Designing a nanobody against a Halanaerobium phosphocarrier protein

How does a binder cover an oily surface with charged and polar groups scattered through it? That is the problem posed by this site on the phosphocarrier protein of an unclassified Halanaerobium. Its mostly helical surface mixes small alanines and larger hydrophobic side chains with histidine, glutamate, asparagine and arginine. The structures and binding effects described here are all model predictions, and experiments might tell a different story.

Target sequence: MIEKKIKIKNNNFLRAHYVAEFVNKSISYKSNITIAFDKKEVNAKNIIEVMNLRLDIDNKIEIKASGEDEKTAVIELKAFVNDETKTTNN

Starting nanobody: QVQLVESGGGLVQAGGSLRLSCAASGRTSDYEIYGWFRQAPGKEREIVGAIFSFVGLPYYADSVRGRVTISRDYAQNTVYLQMNSLKPEDTAVYYCAALDERNFNRLLRPEAYDYWGQGTQVTVSS

Modelled complex:
């Protein structure tokens, strides 16, 4: 199991498209992936659970992955959340 | 000004399959999210599933999980609900609806959806 703490730097999680992309990306990994925030831990592959976190700028979350691709999953999801590495889709 | 037209309903034996269609027209560019709802006699309208159509990500209610598939034909702007292994409790009027993405946190709430089709009856006999 690998985990990383992330501070949200933008308000993209308020947008349906962005949340759906994040969840779809999470689904692409074989690992079990959870997001911890505000004493909740939700399945990152479940759109209802993720949207109900209502993540916004300055929120601090923890992404945990457990499985054969756990390192790749955490690295790529962290990069997705903090859009400095997402400039290529602009 | 979105118009939604459902089709494909009918009578089917338990264990059978049906595919429902929802043709969307009008000013659809602001509507990424389409929901399928159903209402059985004497019951409240409930979500069956939804699709975030530009991403292609579906959502399925637990009551139908594993038995339904939601997909989209982008060229015809049509959303499909494929239902398999139908049970008598699936008997209902099925509705297609469109949700403004700004309200996506209310995905499960019928009252949040801006536009609705007229519905198509699905009847599953035992």
């Amino acid at each position: 199991m690998i985990e990383k703490k992330i501070k949200i730097k933008n308000n993209n999680f308020l947008r349906a498209h962005y949340v759906a992309e994040f969840v779809n990306k999470s689904i692409s990994y074989k690992s079990n992936i959870t997001i911890a925030f505000d004493k909740k831990e939700v399945n990152a592959k479940n759109i209802i659970e993720v949207m109900n976190l209502r993540l916004d700028i300055d929120n601090k979350i923890e992404i945990k992955a457990s499985g054969e691709d756990e390192k790749t999953a955490v690295i790529e999801l962290k990069a997705f959340v903090n859009d400095e590495t997402k400039t290529t889709n602009n | 000004q979105v118009q939604l037209v459902e089709s494909g309903g009918g009578l089917v034996q338990a264990g059978g399959s049906l595919r429902l269609s929802c043709a969307a027209s009008g000013r659809t560019s602001d509507y990424e999210i389409y929901g399928w709802f159903r209402q059985a006699p004497g019951k409240e309208r409930e979500i069956v599933g939804a699709i975030f159509s530009f991403v292609g990500l579906p959502y399925y209610a637990d009551s139908v999980r594993g038995r339904v598939t939601i997909s989209r034909d982008y060229a015809q702007n049509t959303v499909y609900l494929q239902m398999n292994s139908l049970k008598p409790e699936d008997t209902a009027v099925y509705y297609c609806a469109a949700l403004d993405e700004r309200n996506f946190n209310r995905l499960l709430r019928p009252e949040a959806y801006d536009y609705w089709g007229q519905g198509t009856q699905v009847t599953v006999s035992s």

Residues are numbered sequentially along each chain, without an antibody numbering scheme. Substitutions are always in the nanobody, whose binding loops are CDR1, CDR2 and CDR3. Each round modifies the incumbent, the best design so far, and is judged against it.

Round 1. Might changing Glu32 to Leu, Val55 to Ile, Glu101 to Leu and Asn105 to Leu wreck binding? Prediction: Yes, binding should worsen sharply. In the starting design, Glu32 in CDR1 rests against target His17, and Val55 in CDR2 covers target His17, Ala20, Glu21 and Asn24. In CDR3, Glu101 grazes target Ala16 and His17, while Asn105 grazes target Met51 and Arg54. The greasier variant cannot be placed reliably on the target, and the blame cannot be assigned to any one substitution.

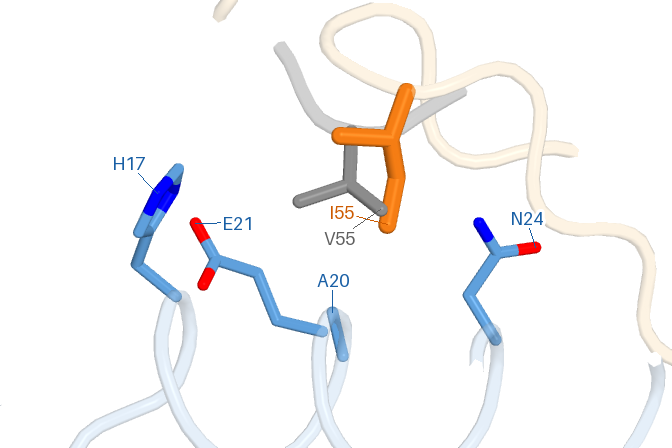
Val55 to Ile beside target His17, Ala20, Glu21 and Asn24, with the old side chain gray, the new one orange and target residues blue, as in all the close-ups. Each close-up shows one of several predicted models, with close polar atoms joined by dashes; a bond that most other predictions lack is treated as absent in the text.

Round 2. Is the Leu57 to Ile variant worse at binding than the incumbent? Prediction: Yes, it is much worse. Leu57 in CDR2 lies on a hydrophobic patch formed by target Ala20, Val23 and Ile47, and with isoleucine no dependable binding arrangement emerges. The two residues are isomers, but isoleucine branches closer to the backbone, so shape probably matters here as well as greasiness.

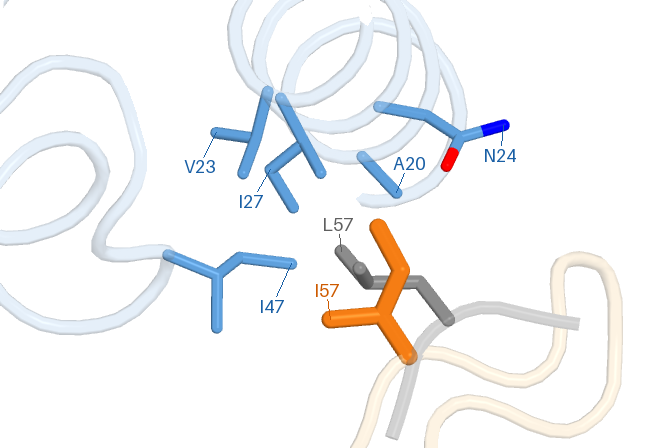
Leu57 to Ile, with target Ala20, Val23, Asn24, Ile27 and Ile47.

Round 3. Where does the Glu32 to Pro variant stand relative to the incumbent? Prediction: About level, so the incumbent stays. Proline gives up the glutamate's contact with target His17, while the nanobody's Glu101 settles against target Ala16. Either the new contact compensates or the old one contributes little.

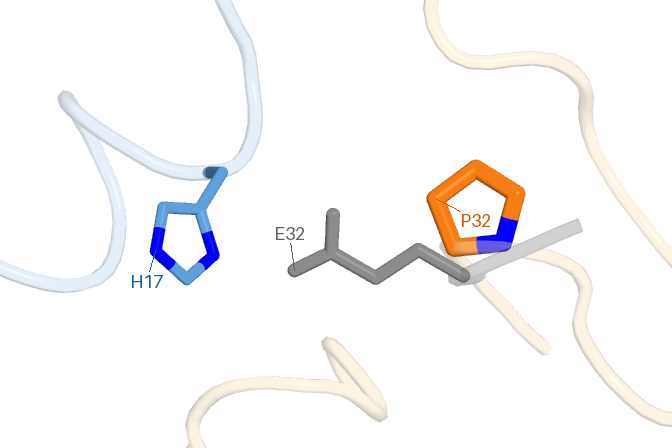
Glu32 to Pro, with target His17.

Round 4. Is there reason to worry about changing Phe52 to Leu? Prediction: Yes, binding is expected to fall steeply. The ring of Phe52 in CDR2 sits over target Ala16, Ala20 and Ile47, whereas the leucine variant has no trustworthy modelled position on the target. Alanines leave room above a helix, and a broad ring plausibly fills it better than a smaller aliphatic group.

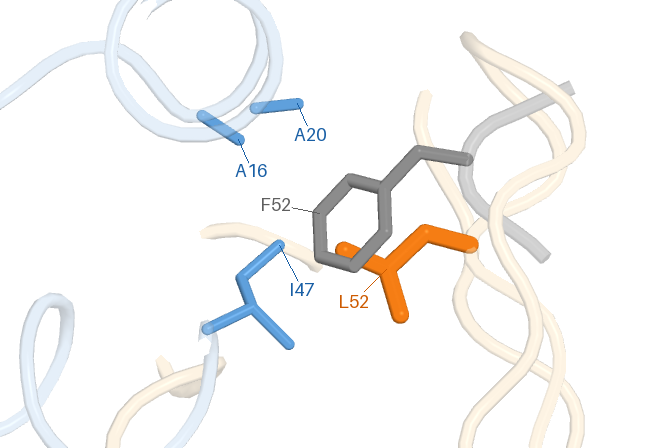
Phe52 to Leu, with target Ala16, Ala20 and Ile47.

Round 5. Does changing Leu57 to Tyr make a poorer binder? Prediction: Yes, far poorer. Leucine's fit against target Ala20, Val23 and Ile47 gives way to a complex too uncertain to interpret. A long, rigid ring with a polar tip may be a poor match for this patch, which again suggests a preference for leucine's shape.

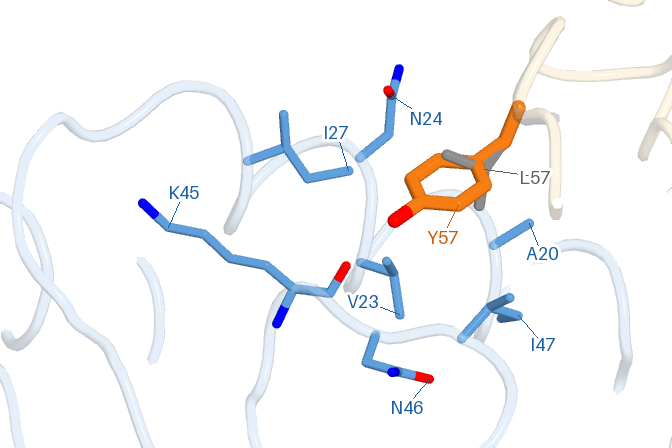
Leu57 to Tyr, laid onto the earlier design's pose, with target Ala20, Val23, Asn24, Ile27 and Ile47 among the residues drawn.

Round 6. How does the Glu32 to His variant compare with the incumbent? Prediction: The two are roughly even, and the substitution is not kept. Like proline, histidine makes no lasting contact with the target. Two very different replacements now abandon target His17 at no clear cost, so the glutamate's contact looks dispensable.

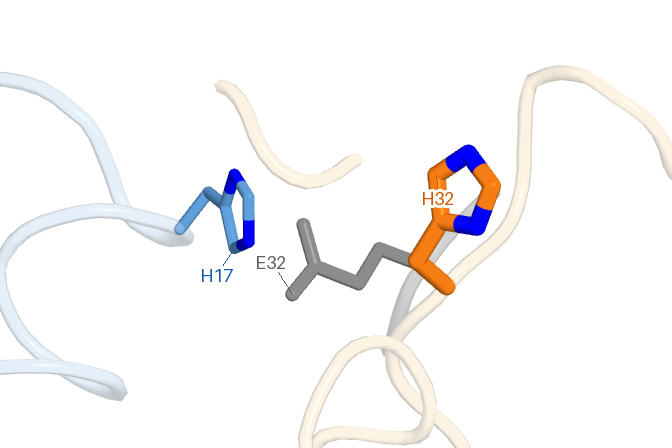
Glu32 to His, with target His17.

Round 7. Could changing Ile33 to Val, Phe54 to Met, Val55 to Tyr and Leu107 to Ile spoil binding? Prediction: Yes, binding should weaken. Three of the original residues only brush the target: Ile33 in CDR1 at Ala16, Phe54 in CDR2 at His17, and Leu107 in CDR3 at Ile48 and Met51. Val55 is more firmly engaged, along the target helix from His17 to Asn24. The variant's placement is uncertain, and the four effects cannot be separated.

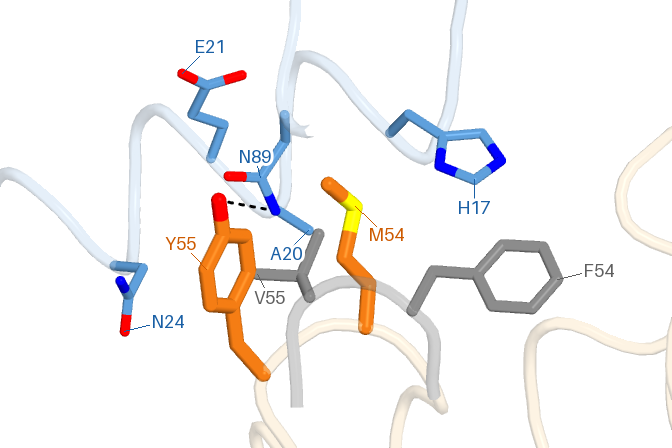
Val55 to Tyr and Phe54 to Met, with target His17, Ala20, Glu21, Asn24 and Asn89.

Round 8. Is the Phe54 to Ala variant a weaker binder than the incumbent? Prediction: No, it is better, and it becomes the incumbent. Both residues merely graze target His17, so the contacts do not explain the gain. One possibility is that a large ring with so little to lie against hinders the seating of CDR2.

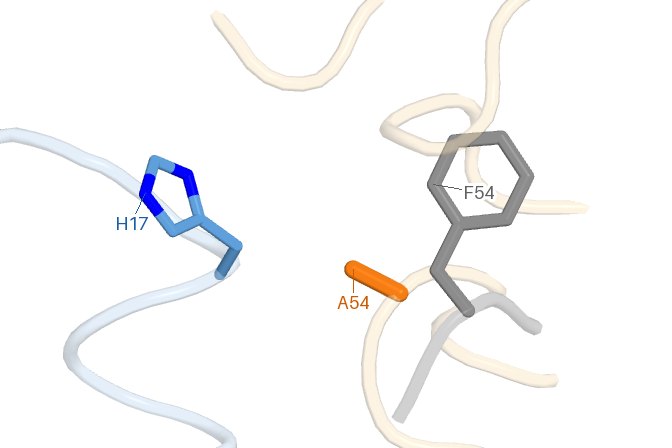
Phe54 to Ala, with target His17.

Round 9. Where does a variant changing Ile33 to Leu, Val55 to Leu, Leu57 to Asp and Phe104 to Tyr stand? Prediction: Far behind the incumbent. Before the changes, Ile33 skims target Ala16, Val55 meets target Ala20, Glu21 and Asn24, and Leu57 occupies its hydrophobic patch. Phe104 in CDR3 nestles among target Leu14, Arg15, Ala16, Val19 and Met51. Afterward, no reliable complex is found. Burying a carboxylate or a hydroxyl in these largely nonpolar places could be costly, though neither is tested alone.

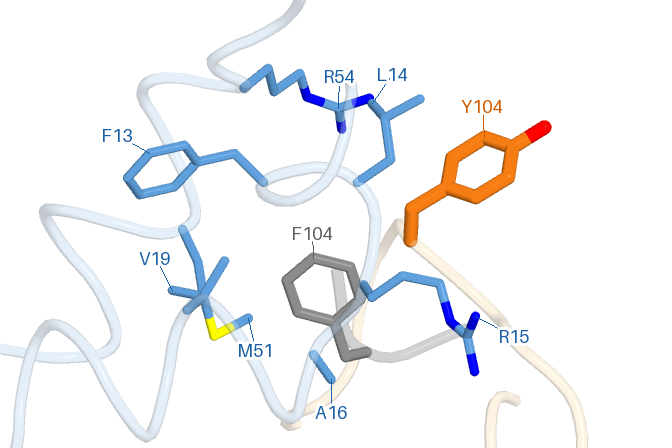
Phe104 to Tyr, laid onto the earlier design's pose, with target Phe13, Leu14, Arg15, Ala16, Val19, Met51 and Arg54.

Round 10. Should changing Asn105 to Arg raise fears for binding? Prediction: No, it should enhance binding, and it is carried forward. Asparagine hardly reaches target Met51 and Arg54. Arginine lies against both and hydrogen-bonds to the backbone of target Phe13 and Met51. Its long stem supplies contact surface and its tip suits backbone carbonyls, benefits that apparently outweigh the nearby positive charge of target Arg54.

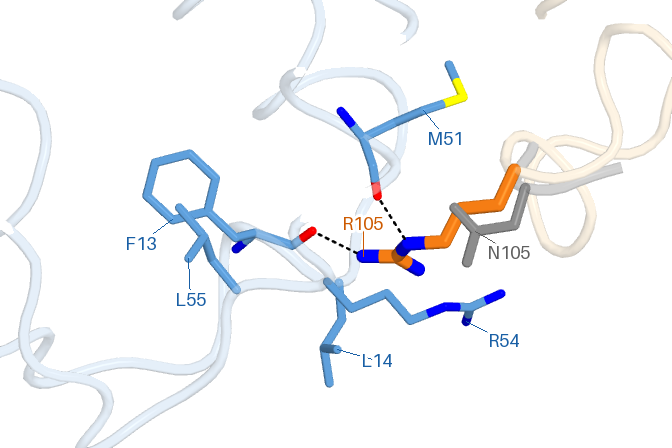
Asn105 to Arg, with target Phe13, Leu14, Met51, Arg54 and Leu55.

Round 11. Is the Leu108 to Pro variant worse at binding than the incumbent? Prediction: Yes, by a wide margin. Leu108 in CDR3 leans on target Ile48, and proline loses that contact. The nanobody's Leu57 picks up target Asn24, evidently without making up the difference. The likely cost is the lost hydrophobic pairing, perhaps compounded by proline's constraint on the loop.

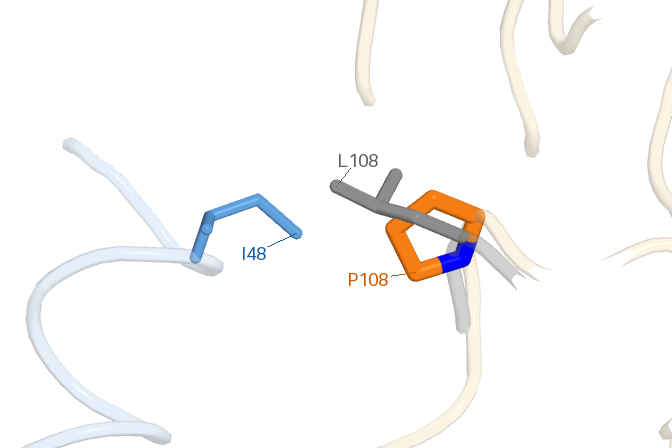
Leu108 to Pro, with target Ile48.

Round 12. Where does changing Ile33 to Ser leave the design? Prediction: A long way behind the incumbent. The light touch on target Ala16 disappears, and the nanobody's Tyr59 in CDR2 also loses its contact with target Ile47. So large a penalty for a marginal contact suggests that Ile33 supports the surrounding binding surface, a job a small polar serine would do poorly.

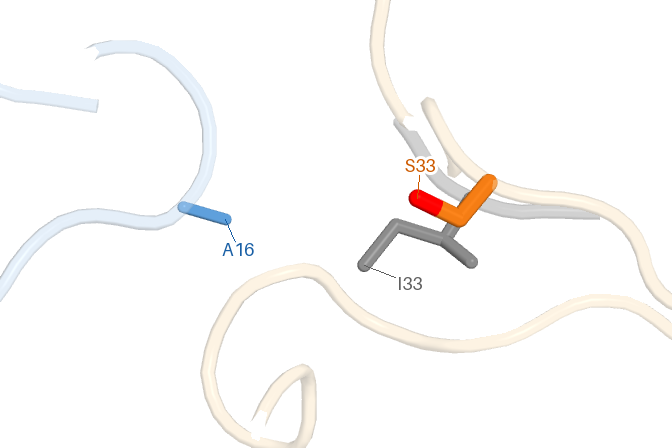
Ile33 to Ser, with target Ala16.

Round 13. Is it risky to change Ser53 to Val, Asp100 to Ser, Asn103 to Arg and Arg109 to Asn together? Prediction: No, binding is expected to improve, and all four enter the incumbent. Position 53 is in CDR2 and the others are in CDR3. None holds a persistent contact with the target before or after, so direct contacts offer no explanation. Loop shape or charge distribution may be involved, and the credit belongs to the set.

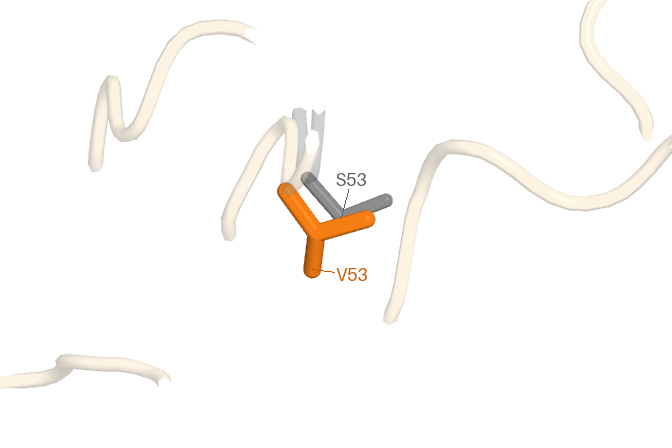
Ser53 to Val, with no target residue near enough to be drawn.

Round 14. Does binding suffer on changing Ile33 to Phe, Val55 to Ile, Tyr59 to Arg and Phe104 to Val? Prediction: Yes, severely. In the incumbent, Ile33 brushes target Ala16, Val55 lies along the neighboring helical surface, Tyr59 covers target Ile47 and Ile48, and Phe104 fills the space by target Val19 and Met51. The variant cannot be positioned with confidence. Removing two aromatic rings from hydrophobic partners is a plausible cause, but the other substitutions may contribute.

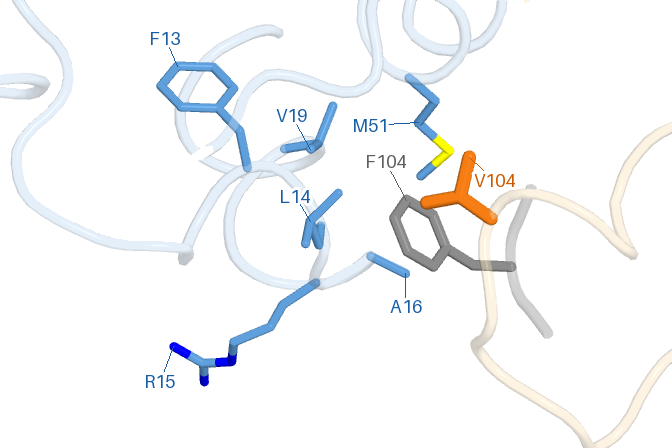
Phe104 to Val, with target Phe13, Leu14, Arg15, Ala16, Val19 and Met51.

Round 15. How does changing Val55 to Tyr, on its own, compare with the incumbent? Prediction: It trails badly. Tyrosine keeps target Ala20, Glu21 and Asn24 and adds a hydrogen bond to Glu21, but loses target His17, which the nanobody's Ala54 now meets more closely. In CDR3, Arg105 no longer rests on target Met51. The bulky ring seems to shift the fit across the interface, at a price the hydrogen bond does not repay.

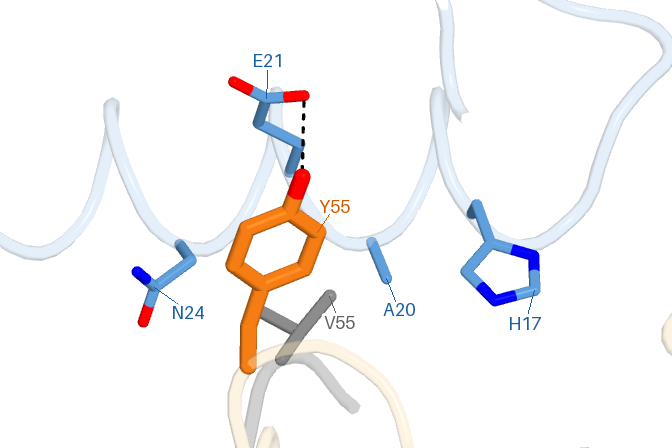
Val55 to Tyr, with target His17, Ala20, Glu21 and Asn24.

Round 16. Might changing Leu57 to Pro damage binding? Prediction: Yes, a large loss is expected. Proline still meets target Ala20 and Val23 but trades target Ile47 for Ile27, and the nanobody's Tyr59 lets go of target Ile47 too. Leucine's reach and flexibility probably help CDR2 cover that isoleucine in a way the compact ring cannot.

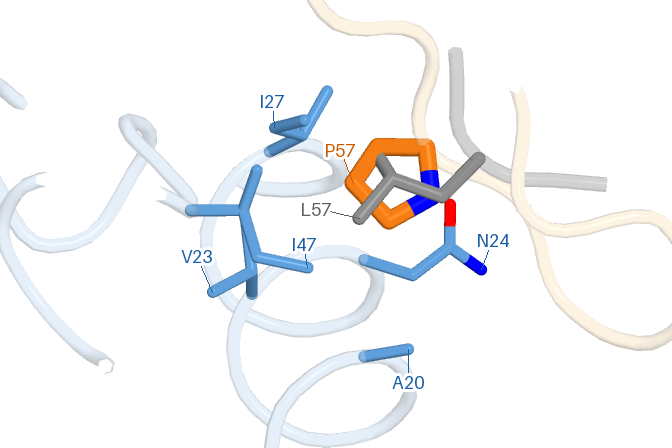
Leu57 to Pro, with target Ala20, Val23, Asn24, Ile27 and Ile47.

Round 17. Is the Phe52 to Val variant worse than the incumbent? Prediction: Yes, much worse. Phenylalanine here spans target Ala20 and Ile47, while valine reaches only Ala20. Once more, the nanobody's Tyr59 loses target Ile47 as well. Together with the leucine variant, this suggests that position 52 needs the breadth of a ring.

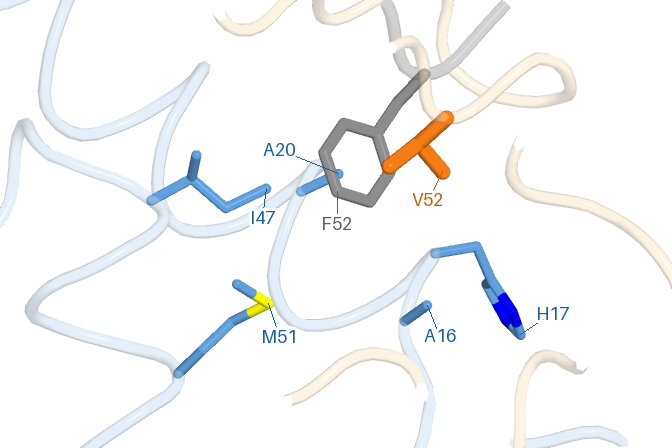
Phe52 to Val, with target Ala16, His17, Ala20, Ile47 and Met51.

Round 18. Where does the Phe104 to Leu variant stand? Prediction: Far behind the incumbent. Leucine retains target Ala16 and Met51 and picks up Ile47, but gives up Leu14, Arg15 and Val19. Next door, the nanobody's Arg105 loses its hydrogen bond to the backbone of target Phe13. The phenyl ring appears both to fill its niche and to hold its neighbor in position.

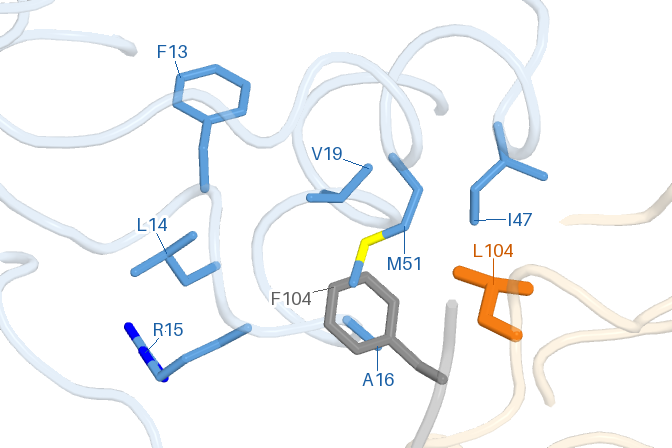
Phe104 to Leu, with target Phe13, Leu14, Arg15, Ala16, Val19, Ile47 and Met51.

Round 19. Is there cause for concern in changing Glu32 to Asp, Leu57 to Phe, Arg105 to Gln and Leu107 to Val? Prediction: Yes, binding should worsen greatly. Asp32 only skims target His17, and Val107 adds a faint touch on target Met51 to the one on Ile48. Phe57 keeps leucine's partners and extends to target Asn24 and Ile27, while the nanobody's Val55 loses target Asn24 and its Phe52 gains target Ala16. Gln105 lies against target Arg54 and hydrogen-bonds to it, but forfeits arginine's backbone bonds and its contact with target Met51. That forfeit and the extra bulk at 57 are both suspects, though neither is isolated.

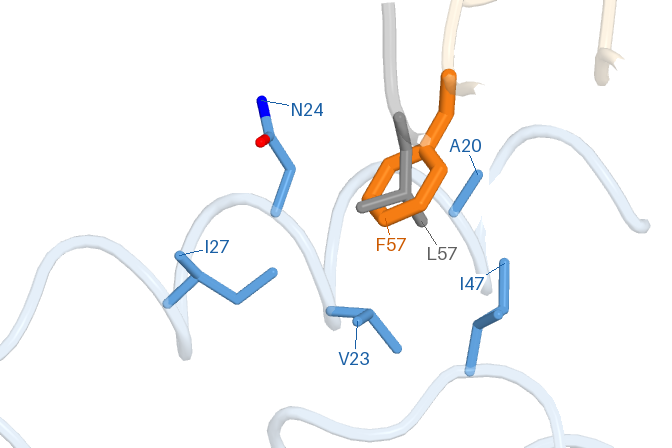
Leu57 to Phe, with target Ala20, Val23, Asn24, Ile27 and Ile47.

The best design overall is the one from round 13. It combines Phe54 to Ala and Asn105 to Arg with Ser53 to Val, Asp100 to Ser, Asn103 to Arg and Arg109 to Asn. It is predicted to bind far better than the starting nanobody, and its interface is modelled with confidence.

Final nanobody: QVQLVESGGGLVQAGGSLRLSCAASGRTSDYEIYGWFRQAPGKEREIVGAIFVAVGLPYYADSVRGRVTISRDYAQNTVYLQMNSLKPEDTAVYYCAALSERRFRRLLNPEAYDYWGQGTQVTVSS

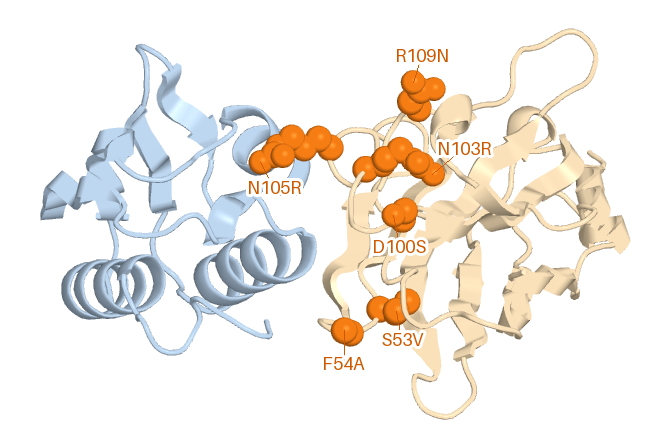
The whole final complex, with the target pale blue, the nanobody pale orange and the side chains that differ from the start as orange spheres.

What does this target want from a binder? The predictions favor closely fitted hydrophobic side chains. In CDR2, that means Phe52 over target Ala20 and Ile47, Leu57 on target Ala20, Val23 and Ile47, and a compact Val55 along the helix from target His17 to Asn24. Tyr59 covers target Ile47 and Ile48, although it is never varied alone. In CDR3, the predictions favor Phe104 among target Leu14, Arg15, Ala16, Val19 and Met51, Leu108 against target Ile48, and Arg105, long enough to donate hydrogen bonds to the target backbone at Phe13 and Met51.

At the margins, they favor alanine over phenylalanine at nanobody position 54 and keeping isoleucine at 33, while position 32 tolerates quite different residues. They argue against shrinking the rings at 52 and 104, reshaping Leu57, putting a bulky ring at 55, serine at 33 or proline at 108. Above all, they favor keeping target Ile47 covered and the backbone bonds of the nanobody's Arg105 intact, since a contact gained in one place often comes with losses elsewhere.